Scientist: The target is an acylphosphatase from the Parcubacteria group, possibly just one domain of it, and the binder is a nanobody, numbered sequentially along its chain.

Target: MERMFFRVIGLVQGVFFRESARTVAKSLGITGFVRNDADGSVVITAEGNGEALQKLEEWCKKGTEWSRVDRVESRKDTATGEFTGFEIR

Starting nanobody: EVQLVESGGGLVQPGGSLRLSCTASGMIFGKNIMGWYRQAPGNQRELAATITRGGATKYADSVKGRFTISRDKNTVYLQMNSLKPEDTAVYYCHLAIKGEDGSIEEYWGQGTQVTVSS

The two are predicted to dock like this:
């Protein structure tokens, strides 16, 4: 089990990014959460297998039909197993 | 139930202008996106312009600088300037809202024809 942090930069708030990220994460068996950050970005903390996390990252680079993703910053963290599902915060 | 009522299409010469409008009837609460899609004969429907509830806009590259999307509450407008024959299409109003179960619900207008021809 691995853990990743993503920061998604662009036109990404108000475009159903968090809702769509939750749907994708759940389909991949990923736990964690997604939230809007005050700087206009969307941030994700995600735990799951490496292949699933890579697929979530690739989705984040595309986003929703209504978003414009300019950049995805990612960082690998130590997995904790603290999450039971994937939440919108 | 939400319904979308479009108007403003028509026949115009190249270089001309048209203004489309679309009003969403019914109760719309929370996060939503309104916009315009277009479909030329033989092509797939494509996004032309969208605007969030907060006013952030997105445009297809083919219309940037010529089209301007705006909104006033539940009414969305598309100002189309410098029209070209390739802008000929049926233009559909679109609304995306958050459903009760957290899903995204999408609504479409009936379409209004825009024809750019000499």
């Amino acid at each position: 089990m691995e853990r990743m942090f993503f920061r998604v930069i662009g036109l990404v708030q108000g475009v159903f990014f968090r809702e769509s990220a939750r749907t994708v994460a759940k389909s991949l068996g990923i736990t964690g959460f997604v939230r809007n950050d005050a700087d206009g970005s969307v941030v994700i903390t995600a735990e799951g297998n490496g292949e699933a996390l890579q697929k979530l990252e690739e989705w984040c680079k595309k986003g929703t039909e209504w978003s414009r993703v300019d950049r995805v910053e990612s960082r690998k963290d130590t997995a904790t197993g603290e999450f039971t599902g994937f939440e919108i915060r | 139930e939400v319904q979308l009522v479009e108007s403003g299409g028509g026949l115009v010469q190249p270089g001309g202008s048209l203004r489309l409008s679309c009003t969403a009837s019914g109760m719309i609460f929370g996060k939503n996106i309104m916009g315009w899609y277009r479909q030329a004969p033989g092509n797939q429907r494509e996004l032309a312009a969208t605007i969030t509830r907060g006013g952030a806009t997105k445009y297809a590259d083919s219309v940037k600088g010529r089209f301007t999307i705006s909104r006033d509450k539940n009414t969305v407008y598309l100002q189309m300037n410098s029209l070209k024959p390739e802008d000929t299409a049926v233009y559909y109003c679109h609304l995306a809202i958050k459903g009760e179960d957290g899903s995204i619900e999408e609504y479409w207008g009936q379409g209004t024809q825009v024809t750019v021809s000499s």

How does the starting design sit?

Colleague: Computation, not measurement, supplies both the structures and the verdict on whether each mutation helps, harms or leaves binding alone. The nanobody covers two target loops, one carrying Phe16 and the other Glu65 and Trp66. Its Ile33 and Ile104 rest against both aromatic rings, while Thr50, His94, Ala96 and Glu106 also meet Trp66. Its Tyr37 and Lys58 hydrogen-bond to the Trp66 loop, and its Lys31 and Lys98 form salt bridges with Glu19 on a target helix.

Scientist: What does T57I do as the first candidate?

Colleague: It comes out behind in the prediction. The nanobody's Thr57, in CDR2, only grazes the target's Leu11, and with isoleucine there is no reliable pose. So marginal a contact doesn't explain the loss.

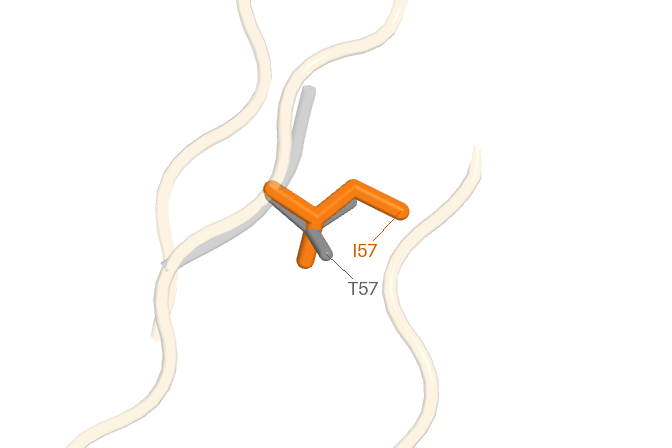
T57I laid onto the earlier design's pose, with the old side chain gray and the new one orange; target residues, blue in the close-ups, are too distant to be drawn here. Dashes in these pictures mark polar contacts in a single prediction; only those that persist from model to model count as bonds in the text.

Scientist: And K31Y, in CDR1?

Colleague: Predicted binding is reduced. Lys31 lies against the target's Gly14 and Phe16 and pairs with Glu19, though it is also near the positive Arg18. The tyrosine variant can't be placed with confidence. A rigid ring may fit this spot less well than a flexible chain.

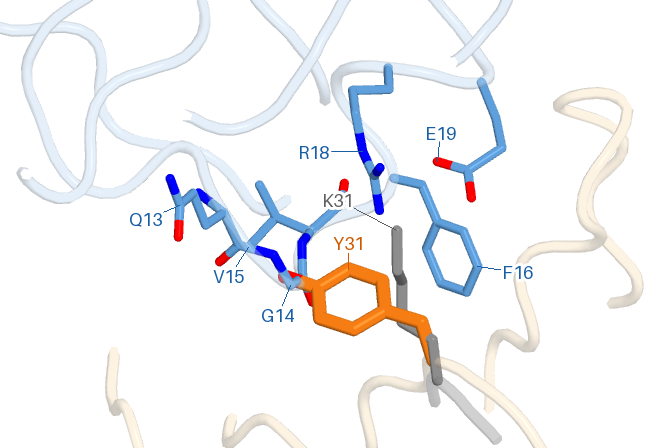
K31Y laid onto the earlier pose, near the target's Gly14, Phe16, Arg18 and Glu19.

Scientist: What about I104K, in CDR3?

Colleague: The modelled interface deteriorates sharply. Ile104 offers a nonpolar surface to the target's Phe16 and Trp66, and lysine leaves the pose uncertain. It probably loses that fit while bringing a charge that is costly to shield from water.

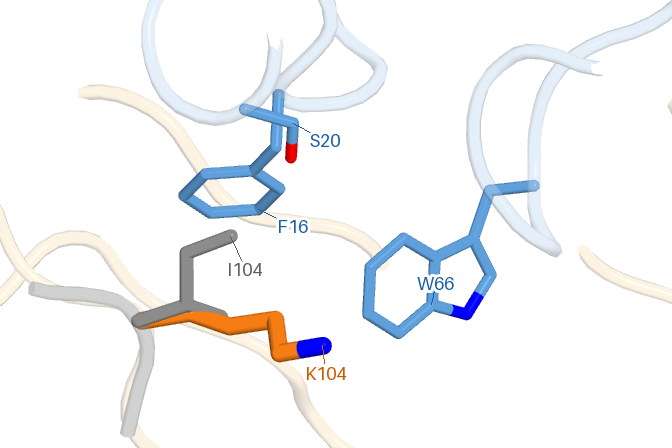
I104K with the target's Phe16, Ser20 and Trp66.

Scientist: How does K98R fare, also in CDR3?

Colleague: Predicted binding is essentially unchanged. Lys98 has a salt bridge to the target's Glu19, whereas arginine only brushes Glu19 and Phe16, which suggests the bridge contributes little. The starting sequence remains the best design so far.

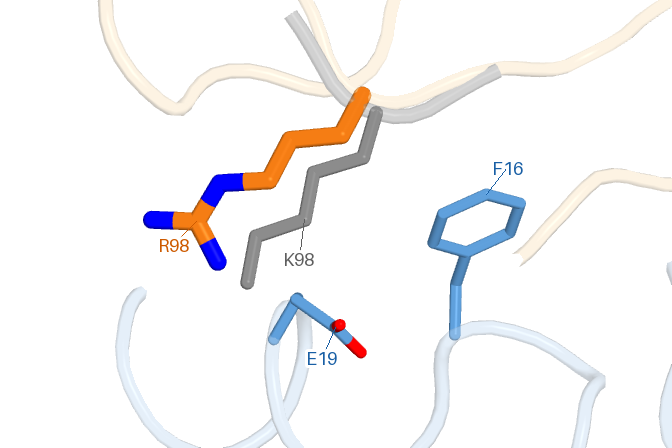
K98R beside the target's Phe16 and Glu19.

Scientist: Suppose N32I and I104E come together?

Colleague: That candidate falls far behind in the prediction, with no dependable pose. Asn32, in CDR1, has only a glancing contact with the target's Phe16, while Ile104 lies against both Phe16 and Trp66. A carboxylate seems ill suited to those rings, but the two mutations' effects can't be separated.

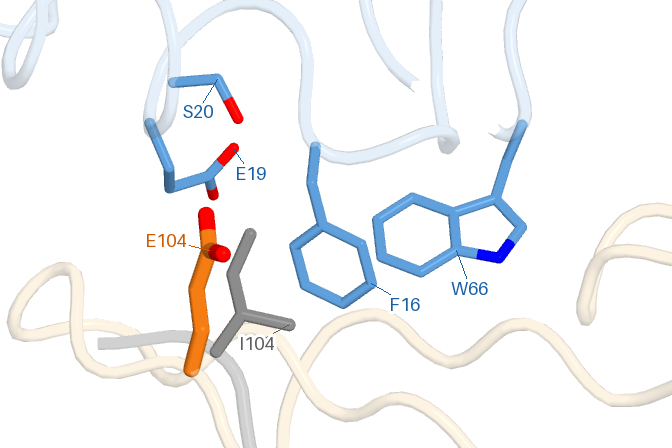
I104E laid onto the earlier pose, with the target's Phe16, Glu19, Ser20 and Trp66.

Scientist: What happens with H94W?

Colleague: It is predicted to diminish binding greatly. His94, at the base of CDR3, sits against the target's Trp66, and the variant has no trustworthy placement. The larger double ring may take up room that Trp66 needs.

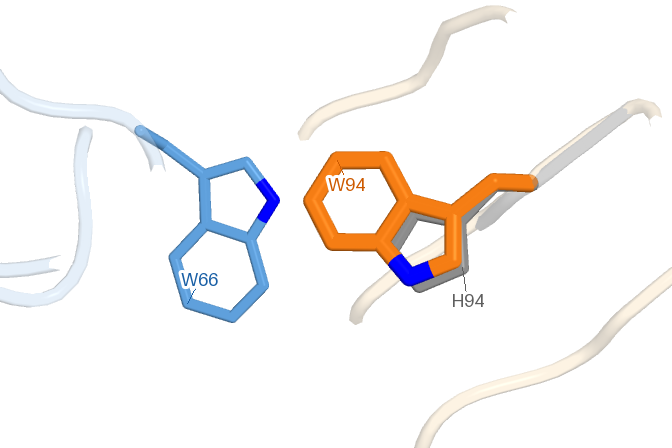
H94W laid onto the earlier pose, next to the target's Trp66.

Scientist: And K98Y?

Colleague: Predicted binding is much reduced, and the pose becomes uncertain. Tyrosine can't make Lys98's salt bridge to the target's Glu19, but arginine does without it harmlessly. The ring's stiff, broad shape is the likelier problem.

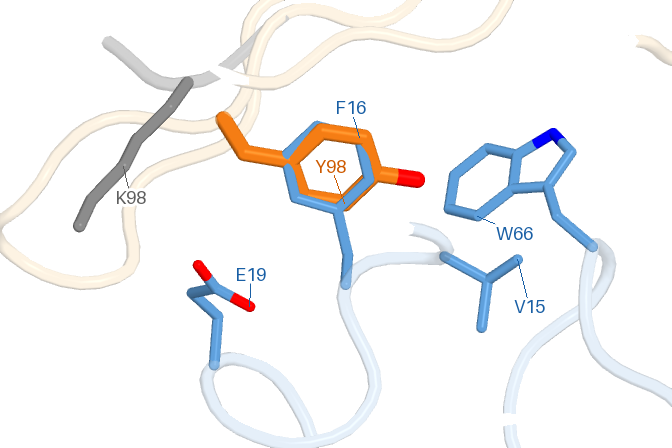
K98Y laid onto the earlier pose, with the target's Val15, Phe16, Glu19 and Trp66.

Scientist: What does E106K do, in CDR3?

Colleague: It comes out far ahead in the prediction. Glu106 puts a negative charge near the target's Glu65. Lysine forms a salt bridge there and still lies against Trp66, so turning repulsion into attraction plausibly explains the gain.

The neighbours adjust too. The nanobody's His94 gains a hydrogen bond to Trp66, and its Lys58 settles against Ser67. Its Thr50 loses contact with Trp66, and its Tyr37 gives up a hydrogen bond to Trp66 and close packing with Glu65. This becomes the best design so far.

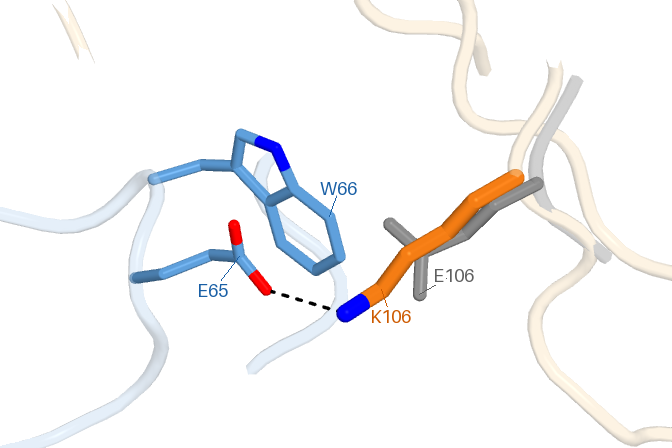
E106K with the target's Glu65 and Trp66.

Scientist: With Lys106 in place, what about I104W?

Colleague: The modelled interface deteriorates badly. Ile104's contacts with the target's Phe16 and Trp66 give way to an unresolved pose. Tryptophan is hydrophobic too, so I infer that size and shape matter here as well.

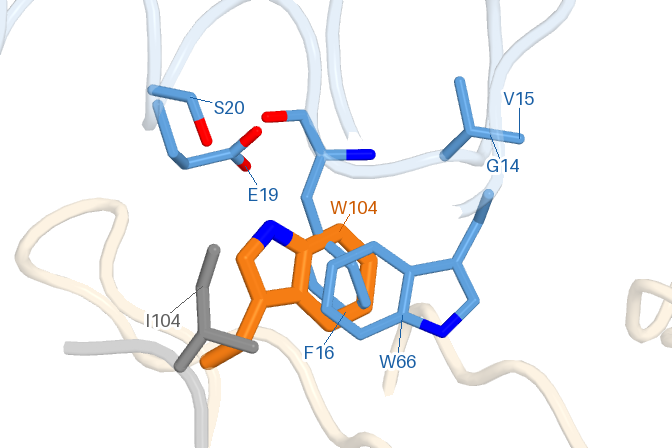
I104W laid onto the earlier pose, among target residues including Phe16, Glu19 and Trp66.

Scientist: And I33V, in CDR1?

Colleague: Predicted binding is improved. Ile33 touches the target's Val15, Phe16 and Trp66; valine, one carbon shorter, keeps the rings and lets go of Val15. It may ease a tight fit, though the contacts alone don't explain the gain. The best design so far now carries I33V and E106K.

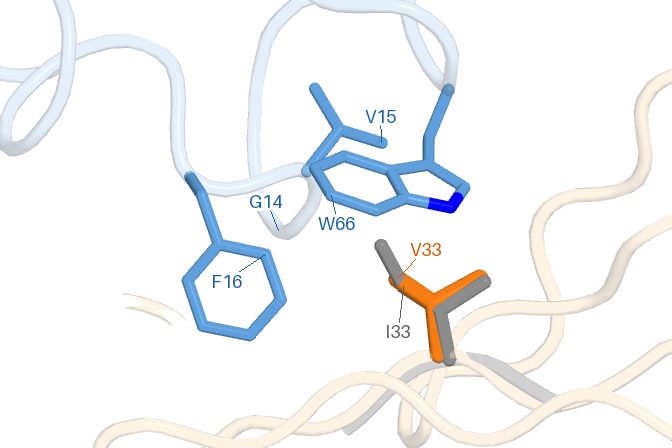
I33V with the target's Gly14, Val15, Phe16 and Trp66.

Scientist: How does I104L compare with that?

Colleague: It comes out behind in the prediction. Leucine still meets the target's Phe16 and Trp66, and the nanobody's Val33 even picks up Val15, so lost contacts aren't the explanation. Isoleucine branches closer to the backbone, which may suit the space better.

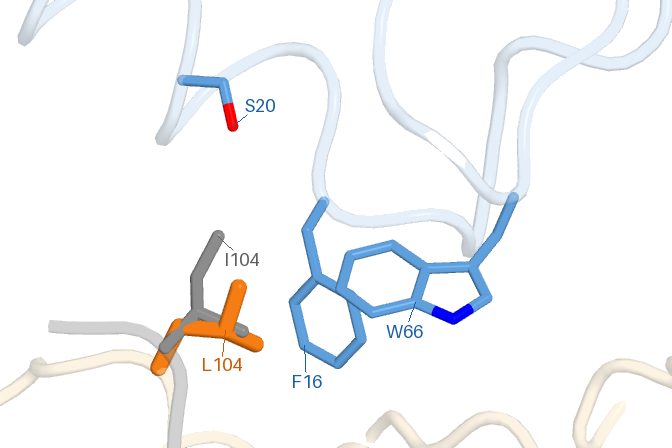
I104L with the target's Phe16, Ser20 and Trp66.

Scientist: What about K58R, in CDR2?

Colleague: That mutation is predicted to diminish binding. Both side chains hydrogen-bond to the backbone of the target's Glu65 and Ser67, and both rest on Ser67. Only lysine also lies along Trp66, so that nonpolar contact probably matters alongside the charged tip.

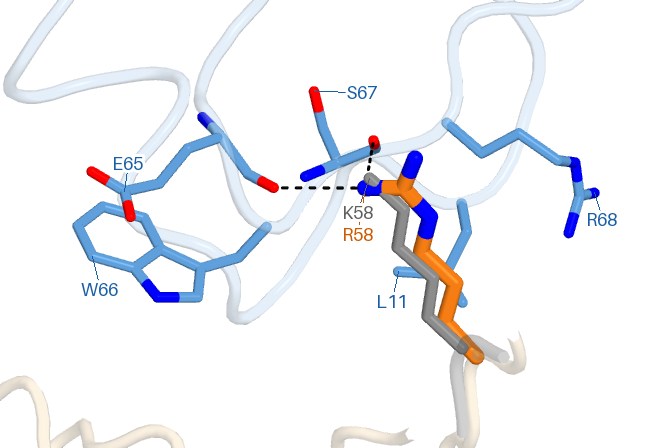
K58R with the target's Leu11, Glu65, Trp66, Ser67 and Arg68.

Scientist: What does K98Y do now that Val33 and Lys106 are present?

Colleague: It lands far behind in the prediction again, without a credible pose. In this background Lys98 only skims the target's Phe16 and Glu19, so there is no salt bridge to lose. That supports the idea that the ring itself fits poorly.

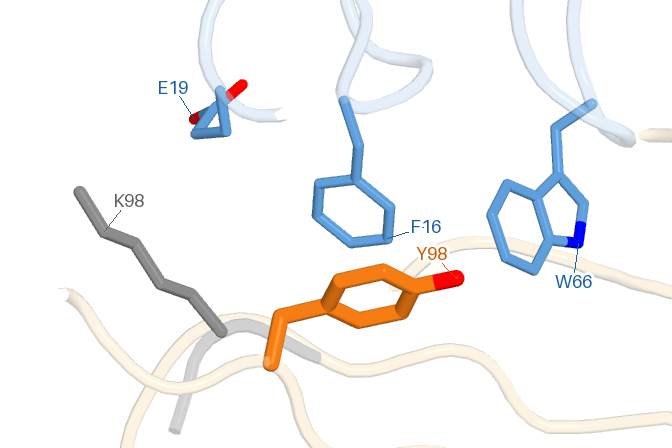
K98Y with the target's Phe16, Glu19 and Trp66.

Scientist: And A56G together with K98L?

Colleague: The modelled interface improves. In CDR2, Ala56 rests on the target's Leu11, and glycine nearly gives up that contact. Leu98 nestles against the target's Phe16 and Glu19, which lysine hardly reaches. Leucine may supply nonpolar contact without tyrosine's bulk, and glycine may free its loop, but neither appears alone, so the credit belongs to the pair. Both join the best design so far.

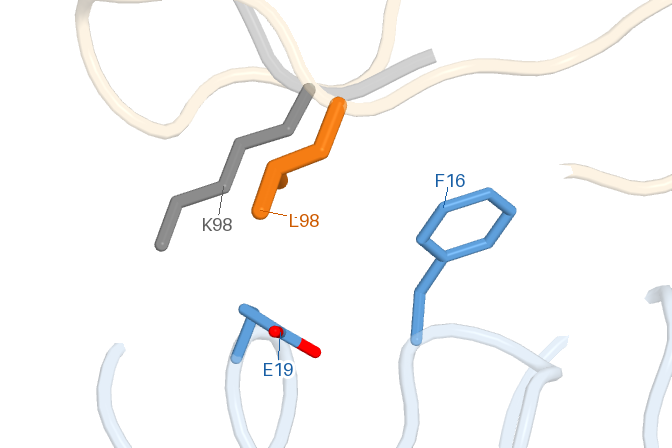
K98L beside the target's Phe16 and Glu19.

Scientist: What happens with K31E?

Colleague: Predicted binding stays about the same. Glutamate keeps Lys31's contacts with the target's Gly14 and Phe16 and adds hydrogen bonds to the backbone of Gly14, Val15 and Phe16. It removes the like-charge pairing with Arg18, but swaps the Glu19 salt bridge for repulsion. These effects seem to cancel, and Lys31 stays.

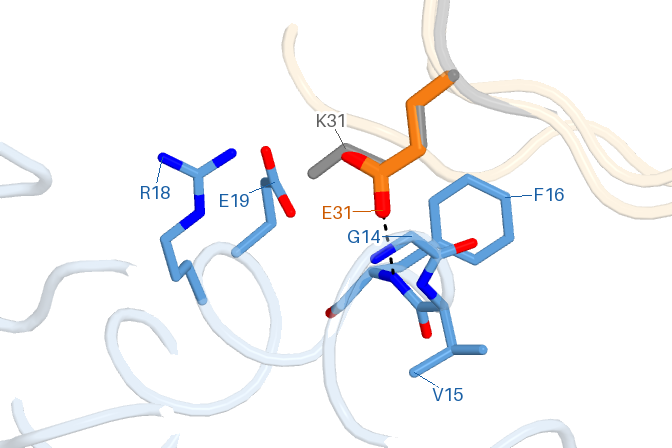
K31E with the target's Gly14, Val15, Phe16, Arg18 and Glu19.

Scientist: And I97V, in CDR3?

Colleague: The modelled interface holds roughly steady. Isoleucine and valine alike just graze the target's Phe16, so the missing carbon presumably does little for the interface. Ile97 is retained.

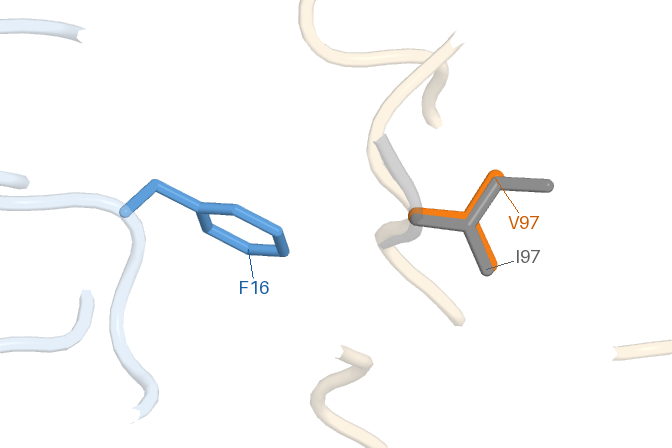
I97V near the target's Phe16.

Scientist: What about K31E and I97V combined?

Colleague: The candidate comes out about level in the prediction. Glu31 again trades the salt bridge with the target's Glu19 for backbone hydrogen bonds from Gly14 to Phe16, and Val97 stays at the fringe of Phe16. Neither mutation is carried forward.

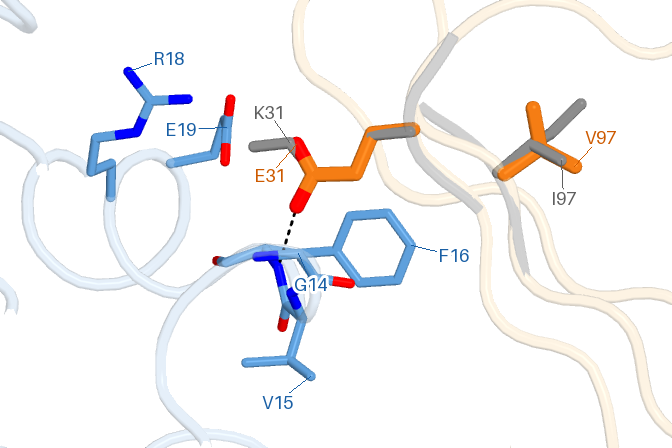
K31E and I97V with the target's Gly14, Val15, Phe16, Arg18 and Glu19.

Scientist: Which design is best overall?

Colleague: The one with I33V, A56G, K98L and E106K. It comes out far ahead of the start in the prediction, and its modelled interface is confident.

Final nanobody: EVQLVESGGGLVQPGGSLRLSCTASGMIFGKNVMGWYRQAPGNQRELAATITRGGGTKYADSVKGRFTISRDKNTVYLQMNSLKPEDTAVYYCHLAILGEDGSIEKYWGQGTQVTVSS

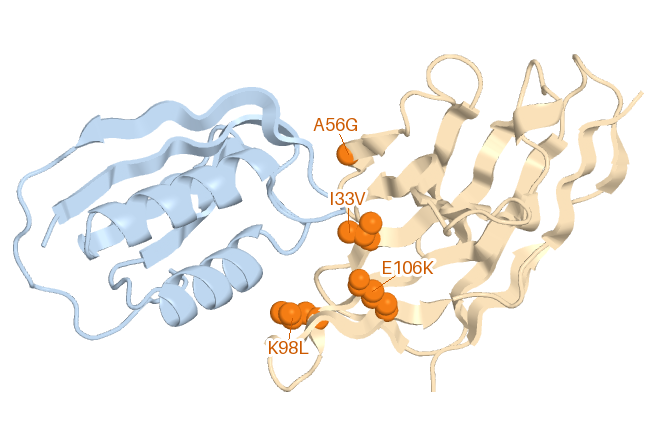
The whole final complex, with the target pale blue, the nanobody pale orange and the side chains that differ from the start as orange spheres.

Scientist: So what does this target want from a binder?

Colleague: The predictions favor compact nonpolar side chains around the target's Phe16 and Trp66: the nanobody's Val33, Ala96 and especially Ile104, where even leucine falls short. Leu98 extends that surface toward the target's Glu19, though its support comes only in combination with Gly56.

Around the target's Glu65 and Trp66, they favor Lys106 for a salt bridge, Lys58 for backbone hydrogen bonds and contact with the ring, and His94 and Tyr37 for further hydrogen bonds. Nanobody position 31 accepts lysine or glutamate, and 97 isoleucine or valine.

They disfavor a negative charge at 106, charge at 104, isoleucine at 57, arginine at 58, and large rings at 31, 94, 98 or 104. Against this already aromatic surface, the predictions reward a close fit and a well-placed opposite charge more than added bulk.